# Nanobody replacements against a NifU domain protein

The target is a nitrogen-fixing NifU domain protein from Thermomonosporaceae.

Target sequence: MAETALLGGQAERPGKTPPEDGAERPGGNRLDDREVTERLQALEEILAHLERLPGPTAETALDAVALLTQVYGEALARVMDRLAAHPDLAGALAADDLVGHLLGLHGVHPVPVAERITRALADIRPHLRARGGDAELIAVSDGVARVRLSARGCGSSAAQLRQAVEAAIGAAAPELSGIEQVTDPPARPAAFVPAEALLRKPEGAR

Starting nanobody, numbered sequentially along the chain: QVQLVESGGGLVQAEGSLRLSCLVSGDVREMYLIGWYRQAPGKQREFVARIILPNRISYADSVRGRFTISKDNSKKTLYLQMGSLQPEDTAVYYCRLLSSQPYWGQGTQVTVSS

Modelled complex:
Amino acid sequence: MAETALLGGQAERPGKTPPEDGAERPGGNRLDDREVTERLQALEEILAHLERLPGPTAETALDAVALLTQVYGEALARVMDRLAAHPDLAGALAADDLVGHLLGLHGVHPVPVAERITRALADIRPHLRARGGDAELIAVSDGVARVRLSARGCGSSAAQLRQAVEAAIGAAAPELSGIEQVTDPPARPAAFVPAEALLRKPEGAR
Amino acid sequence: QVQLVESGGGLVQAEGSLRLSCLVSGDVREMYLIGWYRQAPGKQREFVARIILPNRISYADSVRGRFTISKDNSKKTLYLQMGSLQPEDTAVYYCRLLSSQPYWGQGTQVTVSS
Repeated sequence: MAETALLGGQAERPGKTPPEDGAERPGGNRLDDREVTERLQALEEILAHLERLPGPTAETALDAVALLTQVYGEALARVMDRLAAHPDLAGALAADDLVGHLLGLHGVHPVPVAERITRALADIRPHLRARGGDAELIAVSDGVARVRLSARGCGSSAAQLRQAVEAAIGAAAPELSGIEQVTDPPARPAAFVPAEALLRKPEGAR
Repeated sequence: QVQLVESGGGLVQAEGSLRLSCLVSGDVREMYLIGWYRQAPGKQREFVARIILPNRISYADSVRGRFTISKDNSKKTLYLQMGSLQPEDTAVYYCRLLSSQPYWGQGTQVTVSS
């Protein structure tokens, strides 16, 4: 603040090249998005290996991972507690892909889970519709998102649409325990009655 | 003190379904590394399904594709949806939570008749 004020007010000259955008990260040992992805992939492989091993040593290793995750999650919760009076800053933090994902995972995201899912579905809807599909969030309850998928096409197209929907919801709402597809019997308005059905006796012939 | 209470067990015919619940009570804010184990008569207790990280779920090979684990942090409840049940799934099912130490529930009996 004070040093900015001492230097402040200097108008930038027209046509000056903008300041370099490669400002150093605090701490020096930072990961970019690609490096984060690589660490997450490596963690996935190690965890998969541990999960296949029987016995108490593998259980202890998984316990250690869980305890570490709990401590870091509490640190995030305390950060969000300090931001309770600053919703614009909390929103800005949640807009970062990595931070927003972690806030969801630890149950401290400022945006409600149903709203995050609805936004994620809206973002992929043009992709779904290009393949003759759509998805609608019906409810989130008991940690489970219930979605209605509609698809026109062969079974492989339906499976691809389901995979895309589940991936989008999982990224937006990692705290979910699962995703269920709702399958209701189709409603049949009279306008869709086949001509063959119009020739039949009324059901009430009881 | 942390307590775990399983429910939802019972008798079901082969190919049937059951949903188990585990209610977590006490001084627990988040449920990291929580899962289901089972013990059949005369056998050692074995892993069934677990959630180790907030978004990581794993299953024993014998139940993969038939069982689904889930949790609801707001209700402090862990679930196990069991489908396509077989007589070999007959066991007492336990939930386990890691908090400051491992905690176990009392178990709920699942019996699958042929």

All structures and binding outcomes here are computed predictions, with no affinity measurements behind them.

## I52V, P54Y and R96L

What happens when I52V and P54Y in the binder's CDR2 loop join R96L in CDR3? The result is a large predicted loss against the starting design, our first reference. Originally, I52 touches target L62 and V65, P54 touches target L105, and R96 forms salt bridges with target E59 and D63. The mutant cannot be placed reliably on the target, and the blame cannot be divided among its replacements.

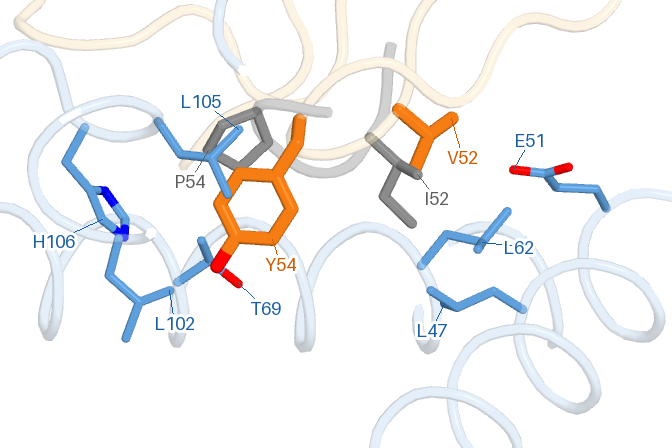
P54Y and I52V near target L62 and L105, with old side chains gray, new ones orange and target residues blue. Only one of the repeated predictions is pictured each time, with dashes for its possible hydrogen bonds; a bond that most other predictions lack is treated as absent in the text.

## R96G

How does R96G fare alone? It is predicted to destabilize the complex severely. Glycine has no side chain to pair with target E59 and D63, and no dependable binding arrangement emerges. The arginine's positive charge probably anchors the binder on this acidic stretch of helix.

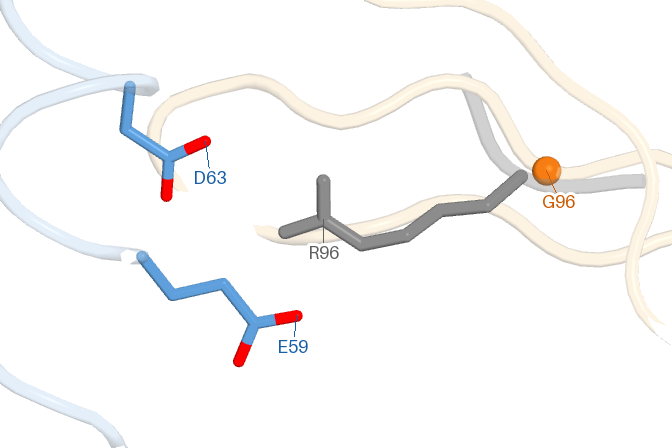
R96G beside target E59 and D63.

## Y32W

Does a larger ring in CDR1, Y32W, make a difference? The mutant is level with the reference in silico and is not kept. Tryptophan still lies against target T69 and Q70 but gives up tyrosine's packing and hydrogen bond with target H106, which suggests that bond is dispensable.

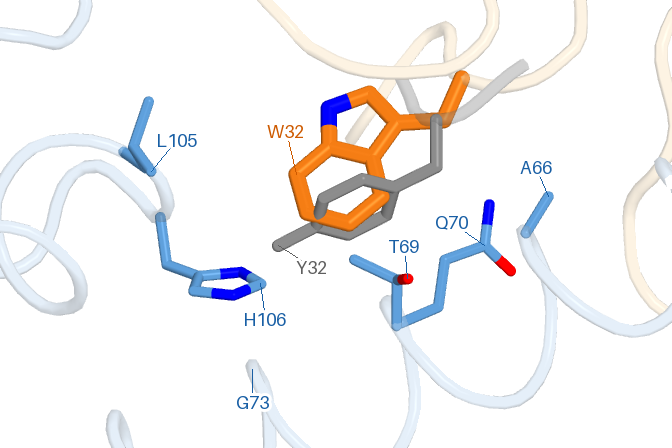
Y32W among target T69, Q70 and H106.

## R50Y

What does R50Y do in CDR2? It underperforms in silico. R50 pairs with target E59 and touches target L62, whereas tyrosine finds no lasting partner. The binder shifts: its framework R45 now pairs with target E59, and its R56 loses the salt bridge to target E51. R50 appears to help set the binder's orientation.

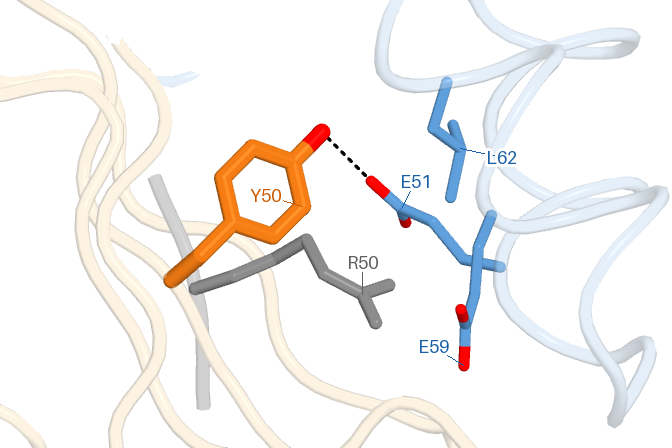
R50Y with target E51, E59 and L62.

## E30Q, L98S and S99D

What follows from E30Q in CDR1 with L98S and S99D in CDR3? A predicted gain makes this mutant the reference. Q30 settles against target H106, which glutamate only grazed. S98 hydrogen-bonds to target D63, replacing leucine's packing on target D63 and L67 and its backbone bond to target Q70. Position 99 stays peripheral. A hydroxyl may suit the acidic partner better, though no replacement is isolated here.

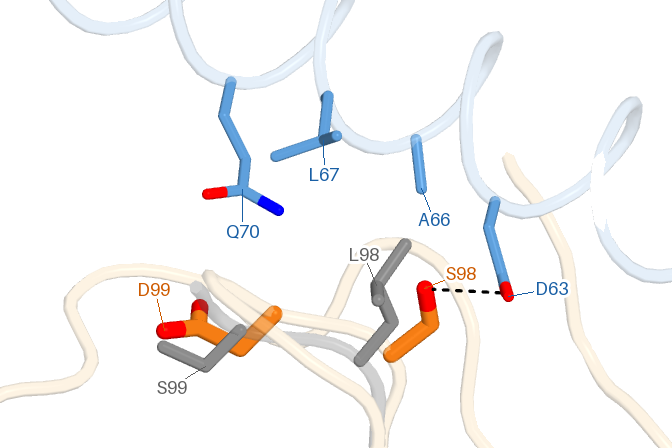
L98S and S99D beside target D63, L67 and Q70.

## Q30G, M31F and D99S

How do Q30G and M31F in CDR1 combine with D99S? They are predicted to destabilize the complex. Glycine drops the contact with target H106, position 31 has no steady partner before or after, and position 99 remains marginal. Binder K71 also loses its backbone hydrogen bond to target S177, so the cost may extend beyond the altered loops.

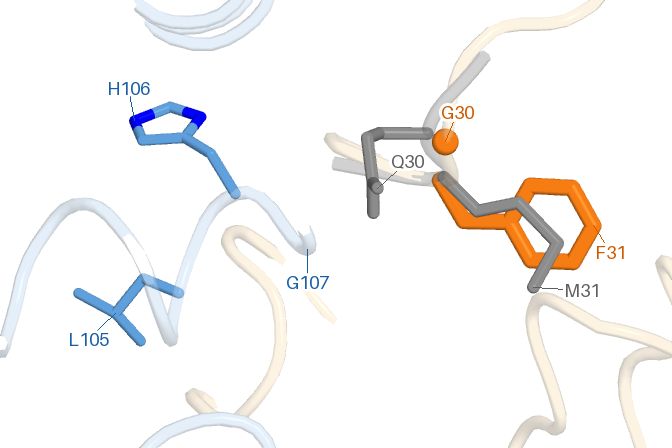
Q30G and M31F near target L105, H106 and G107.

## I52Y, N55S and S58Q

What if CDR2 takes I52Y, N55S and S58Q together? The mutant outperforms the reference in silico and takes its place. Glancing contacts become definite ones: Y52 rests on target L47 and L62 and hydrogen-bonds to target E51, while S55 and Q58 bond to the target backbone at P174 and E51, respectively. Tyrosine plausibly suits a patch mixing leucines with a carboxylate, but the gain belongs to the set.

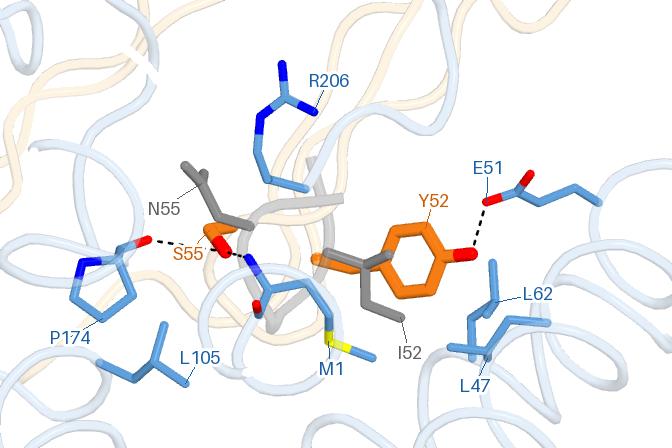
N55S and I52Y with target L47, E51, L62 and P174.

## L53F

What comes of L53F, in the same loop? It is predicted to stabilize the complex and is carried into the reference. Leucine touches target L47 and V65, while phenylalanine lies against target T69, L105 and H106. The broad, flat ring probably covers this neighboring surface better than a branched chain can.

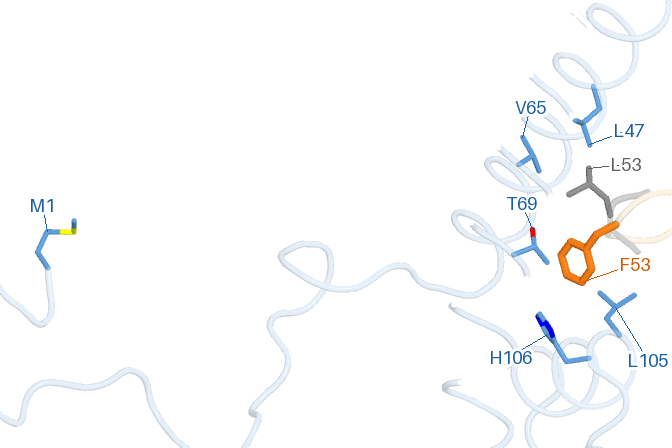
L53F among target L47, V65, T69, L105 and H106.

## Q30R, Y52L and D99S

Where do Q30R, Y52L and D99S, spread across the CDRs, lead? They give a predicted loss. R30 adds hydrogen bonds to the target backbone at L105 and H106, but L52 keeps only target L47, losing target E51 and L62. Position 99 stays peripheral, and framework R19 and Y79 let go of target D142. The new bonds apparently cannot cover these losses.

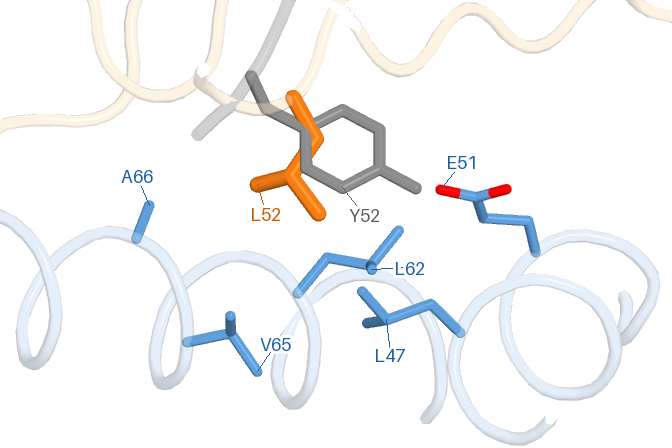
Y52L beside target L47, E51 and L62.

## R56Y

How does the complex respond to R56Y in CDR2? The predicted loss is large. Tyrosine still touches target E44 and L47, but arginine's salt bridges to target E44 and E51 disappear. Because this replacement stands alone, it strongly suggests that the site needs positive charge as well as packing.

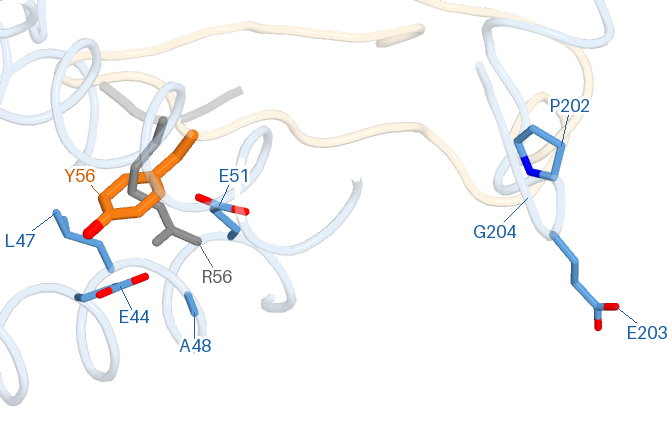
R56Y with target E44, L47 and E51.

## S55G

What is the effect of S55G, next door? The mutant underperforms in silico. Serine only brushes target L105 and P174 in the reference, yet glycine loses even that, and binder P54 comes away from target L105. Added flexibility may loosen the loop, so even a lightly engaged residue can matter.

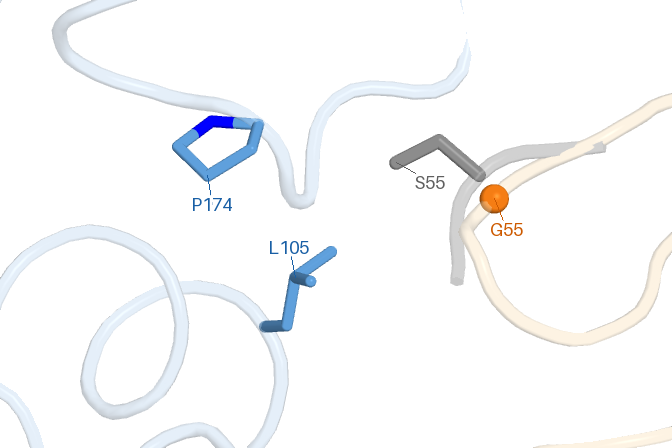
S55G near target L105 and P174.

## R29K, R56L and S100T

What about R29K in CDR1, R56L in CDR2 and S100T in CDR3? Together they are predicted to destabilize the complex greatly. Positions 29 and 100 have only faint contacts to lose. L56 touches target E44 without arginine's salt bridges, and binder Y52 loses its hydrogen bond to target E51. As with R56Y, the missing charge is the likeliest cause.

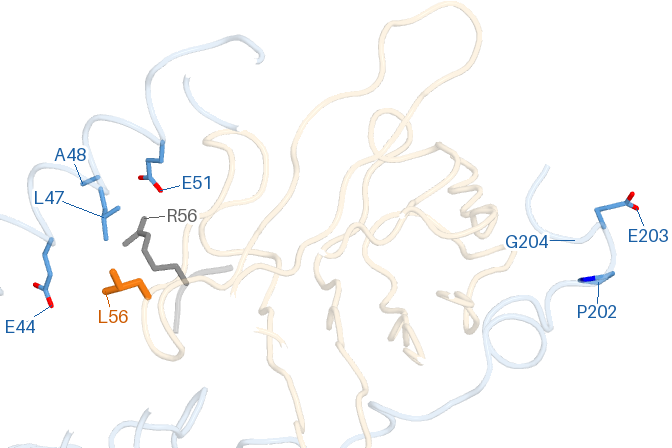
R56L beside target E44, L47 and E51.

## Y52M, S55G and I57K

How does CDR2 fare with Y52M, S55G and I57K? This mutant underperforms by a wide margin in silico. Methionine lies on target L47, L62 and V65 but lacks tyrosine's hydrogen bond to target E51. G55 again has no steady partner, and position 57 grazes target S177 either way. The missing hydroxyl may compound the cost already seen for S55G.

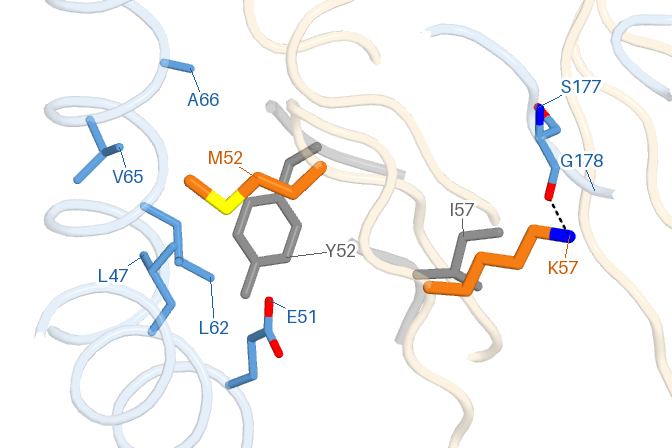
Y52M and I57K with target L47, E51, L62 and S177.

## P54Q, S55N and R56Y

What do the adjacent replacements P54Q, S55N and R56Y bring? A large predicted loss follows. Q54 keeps proline's contact with target L105 and bonds to its backbone, while N55 bonds to the backbone of target P174. Y56 hydrogen-bonds to target E44, but the salt bridges are gone, as is binder Y52's bond to target E51. Neutral hydrogen bonds seem a poor substitute for charge pairing here.

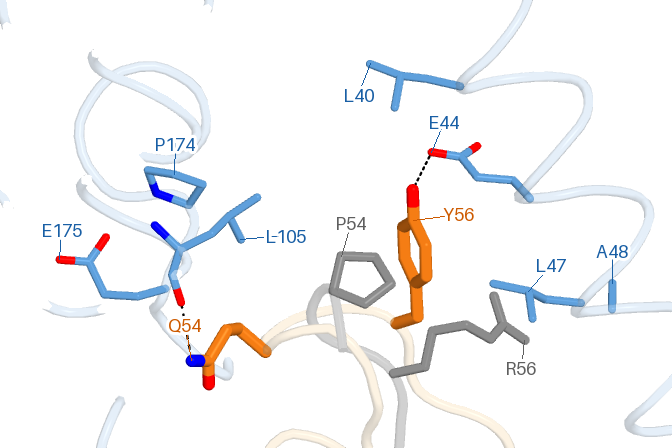
R56Y and P54Q near target E44, L47 and L105.

## Y52T

What happens with Y52T, which keeps a hydroxyl on a smaller side chain? It is predicted to destabilize the complex sharply. Threonine still hydrogen-bonds to target E51, but the ring's packing on target L47 and L62 vanishes, and binder R50 loses target E59 and L62. Tyrosine's bulk probably matters both directly and as support for R50.

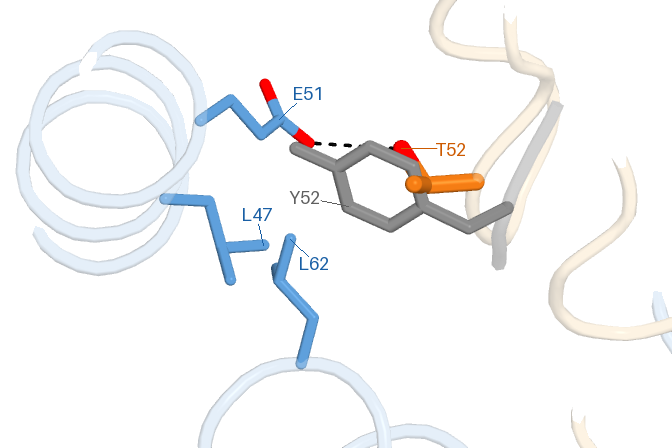
Y52T among target L47, E51 and L62.

## F53T

And F53T, one position along? The outcome is a predicted loss. Threonine holds target T69 but no longer reaches target L105 and H106. Together with L53F, this suggests that spanning the whole patch is what makes phenylalanine useful.

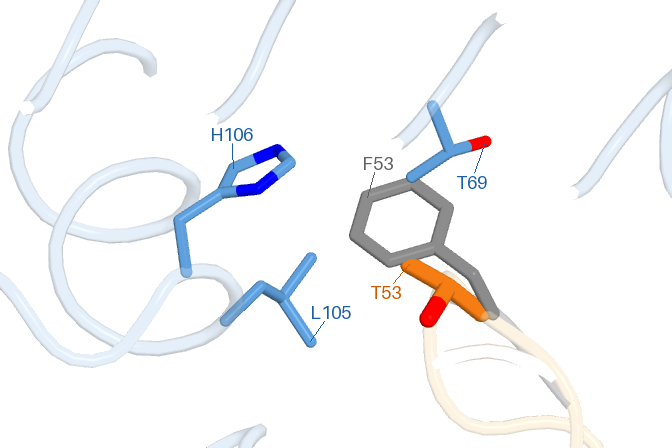
F53T with target T69, L105 and H106.

## R50K, Y52K and R56H

How do R50K, Y52K and R56H perform in CDR2? They underperform severely in silico. The old residues engage target E44, L47, E51, E59 and L62, but the mutant's placement is too uncertain for new contacts to explain the result. Lysine's positive charge is apparently not enough when the ring is gone and position 56 holds a mostly neutral histidine.

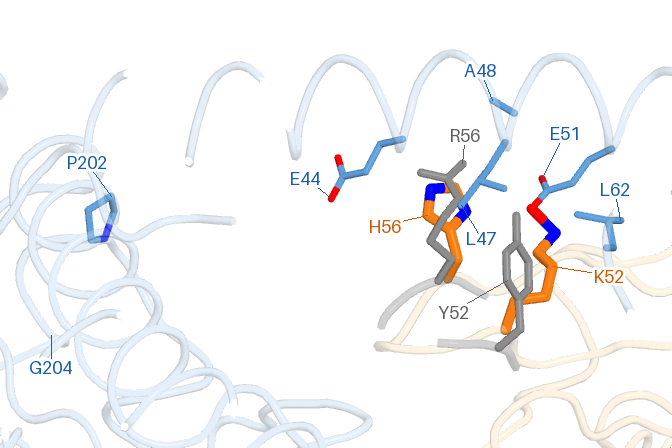
R56H and Y52K beside target E44, L47, E51 and L62.

## Q30E, S55N and S98V

What results from restoring starting residues with Q30E and S55N while adding S98V in CDR3? The mutant shows a predicted loss. E30 still touches target H106, and N55 bonds to the backbone of target P174. V98 gains a backbone bond to target Q70 but replaces serine's hydrogen bond to target D63 with packing. That resembles the starting leucine and hints, without proving it, that position 98 prefers a polar side chain.

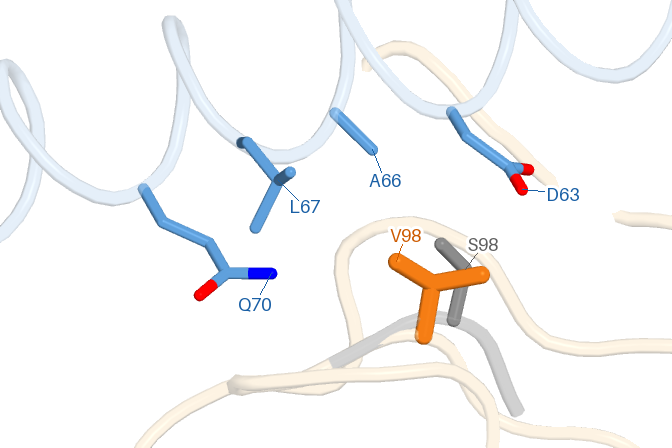
S98V near target D63, L67 and Q70.

## The resulting design

The best design carries E30Q, I52Y, L53F, N55S, S58Q, L98S and S99D. It shows a large predicted gain over the start, with a confidently modelled interface.

Final sequence: QVQLVESGGGLVQAEGSLRLSCLVSGDVRQMYLIGWYRQAPGKQREFVARIYFPSRIQYADSVRGRFTISKDNSKKTLYLQMGSLQPEDTAVYYCRLSDSQPYWGQGTQVTVSS

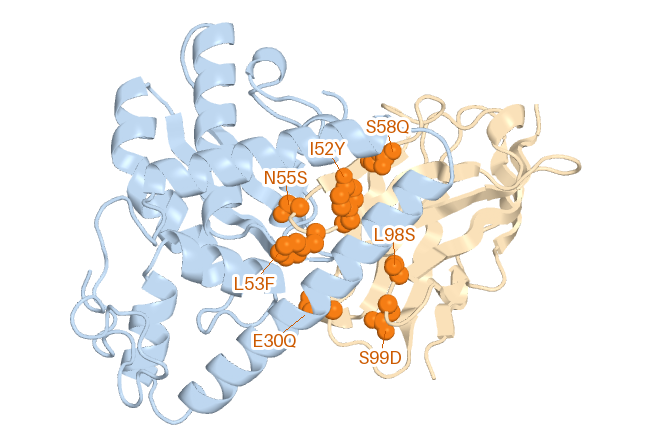
The final complex, with the target pale blue, the binder pale orange and side chains that differ from the start as orange spheres.

The predictions favor arginines facing the target's acidic helices: binder R50 at target E59, R56 at target E44 and E51, and R96 at target E59 and D63. They also favor aromatic rings in CDR2, with Y52 offering bulk for target L47 and L62 plus a hydroxyl for target E51, and F53 spanning target T69, L105 and H106.

Around this core, the favored binder has polar Q30, S55, Q58 and S98, though the evidence comes mostly from combined replacements. Its position 32 accepts tyrosine or tryptophan, and its framework R19, K75 and Y79, never varied, engage target D142. The predictions argue against neutralizing the key arginines, removing the rings at 52 and 53, or placing glycine at 55, and extra hydrogen bonds alone are no promise of a gain.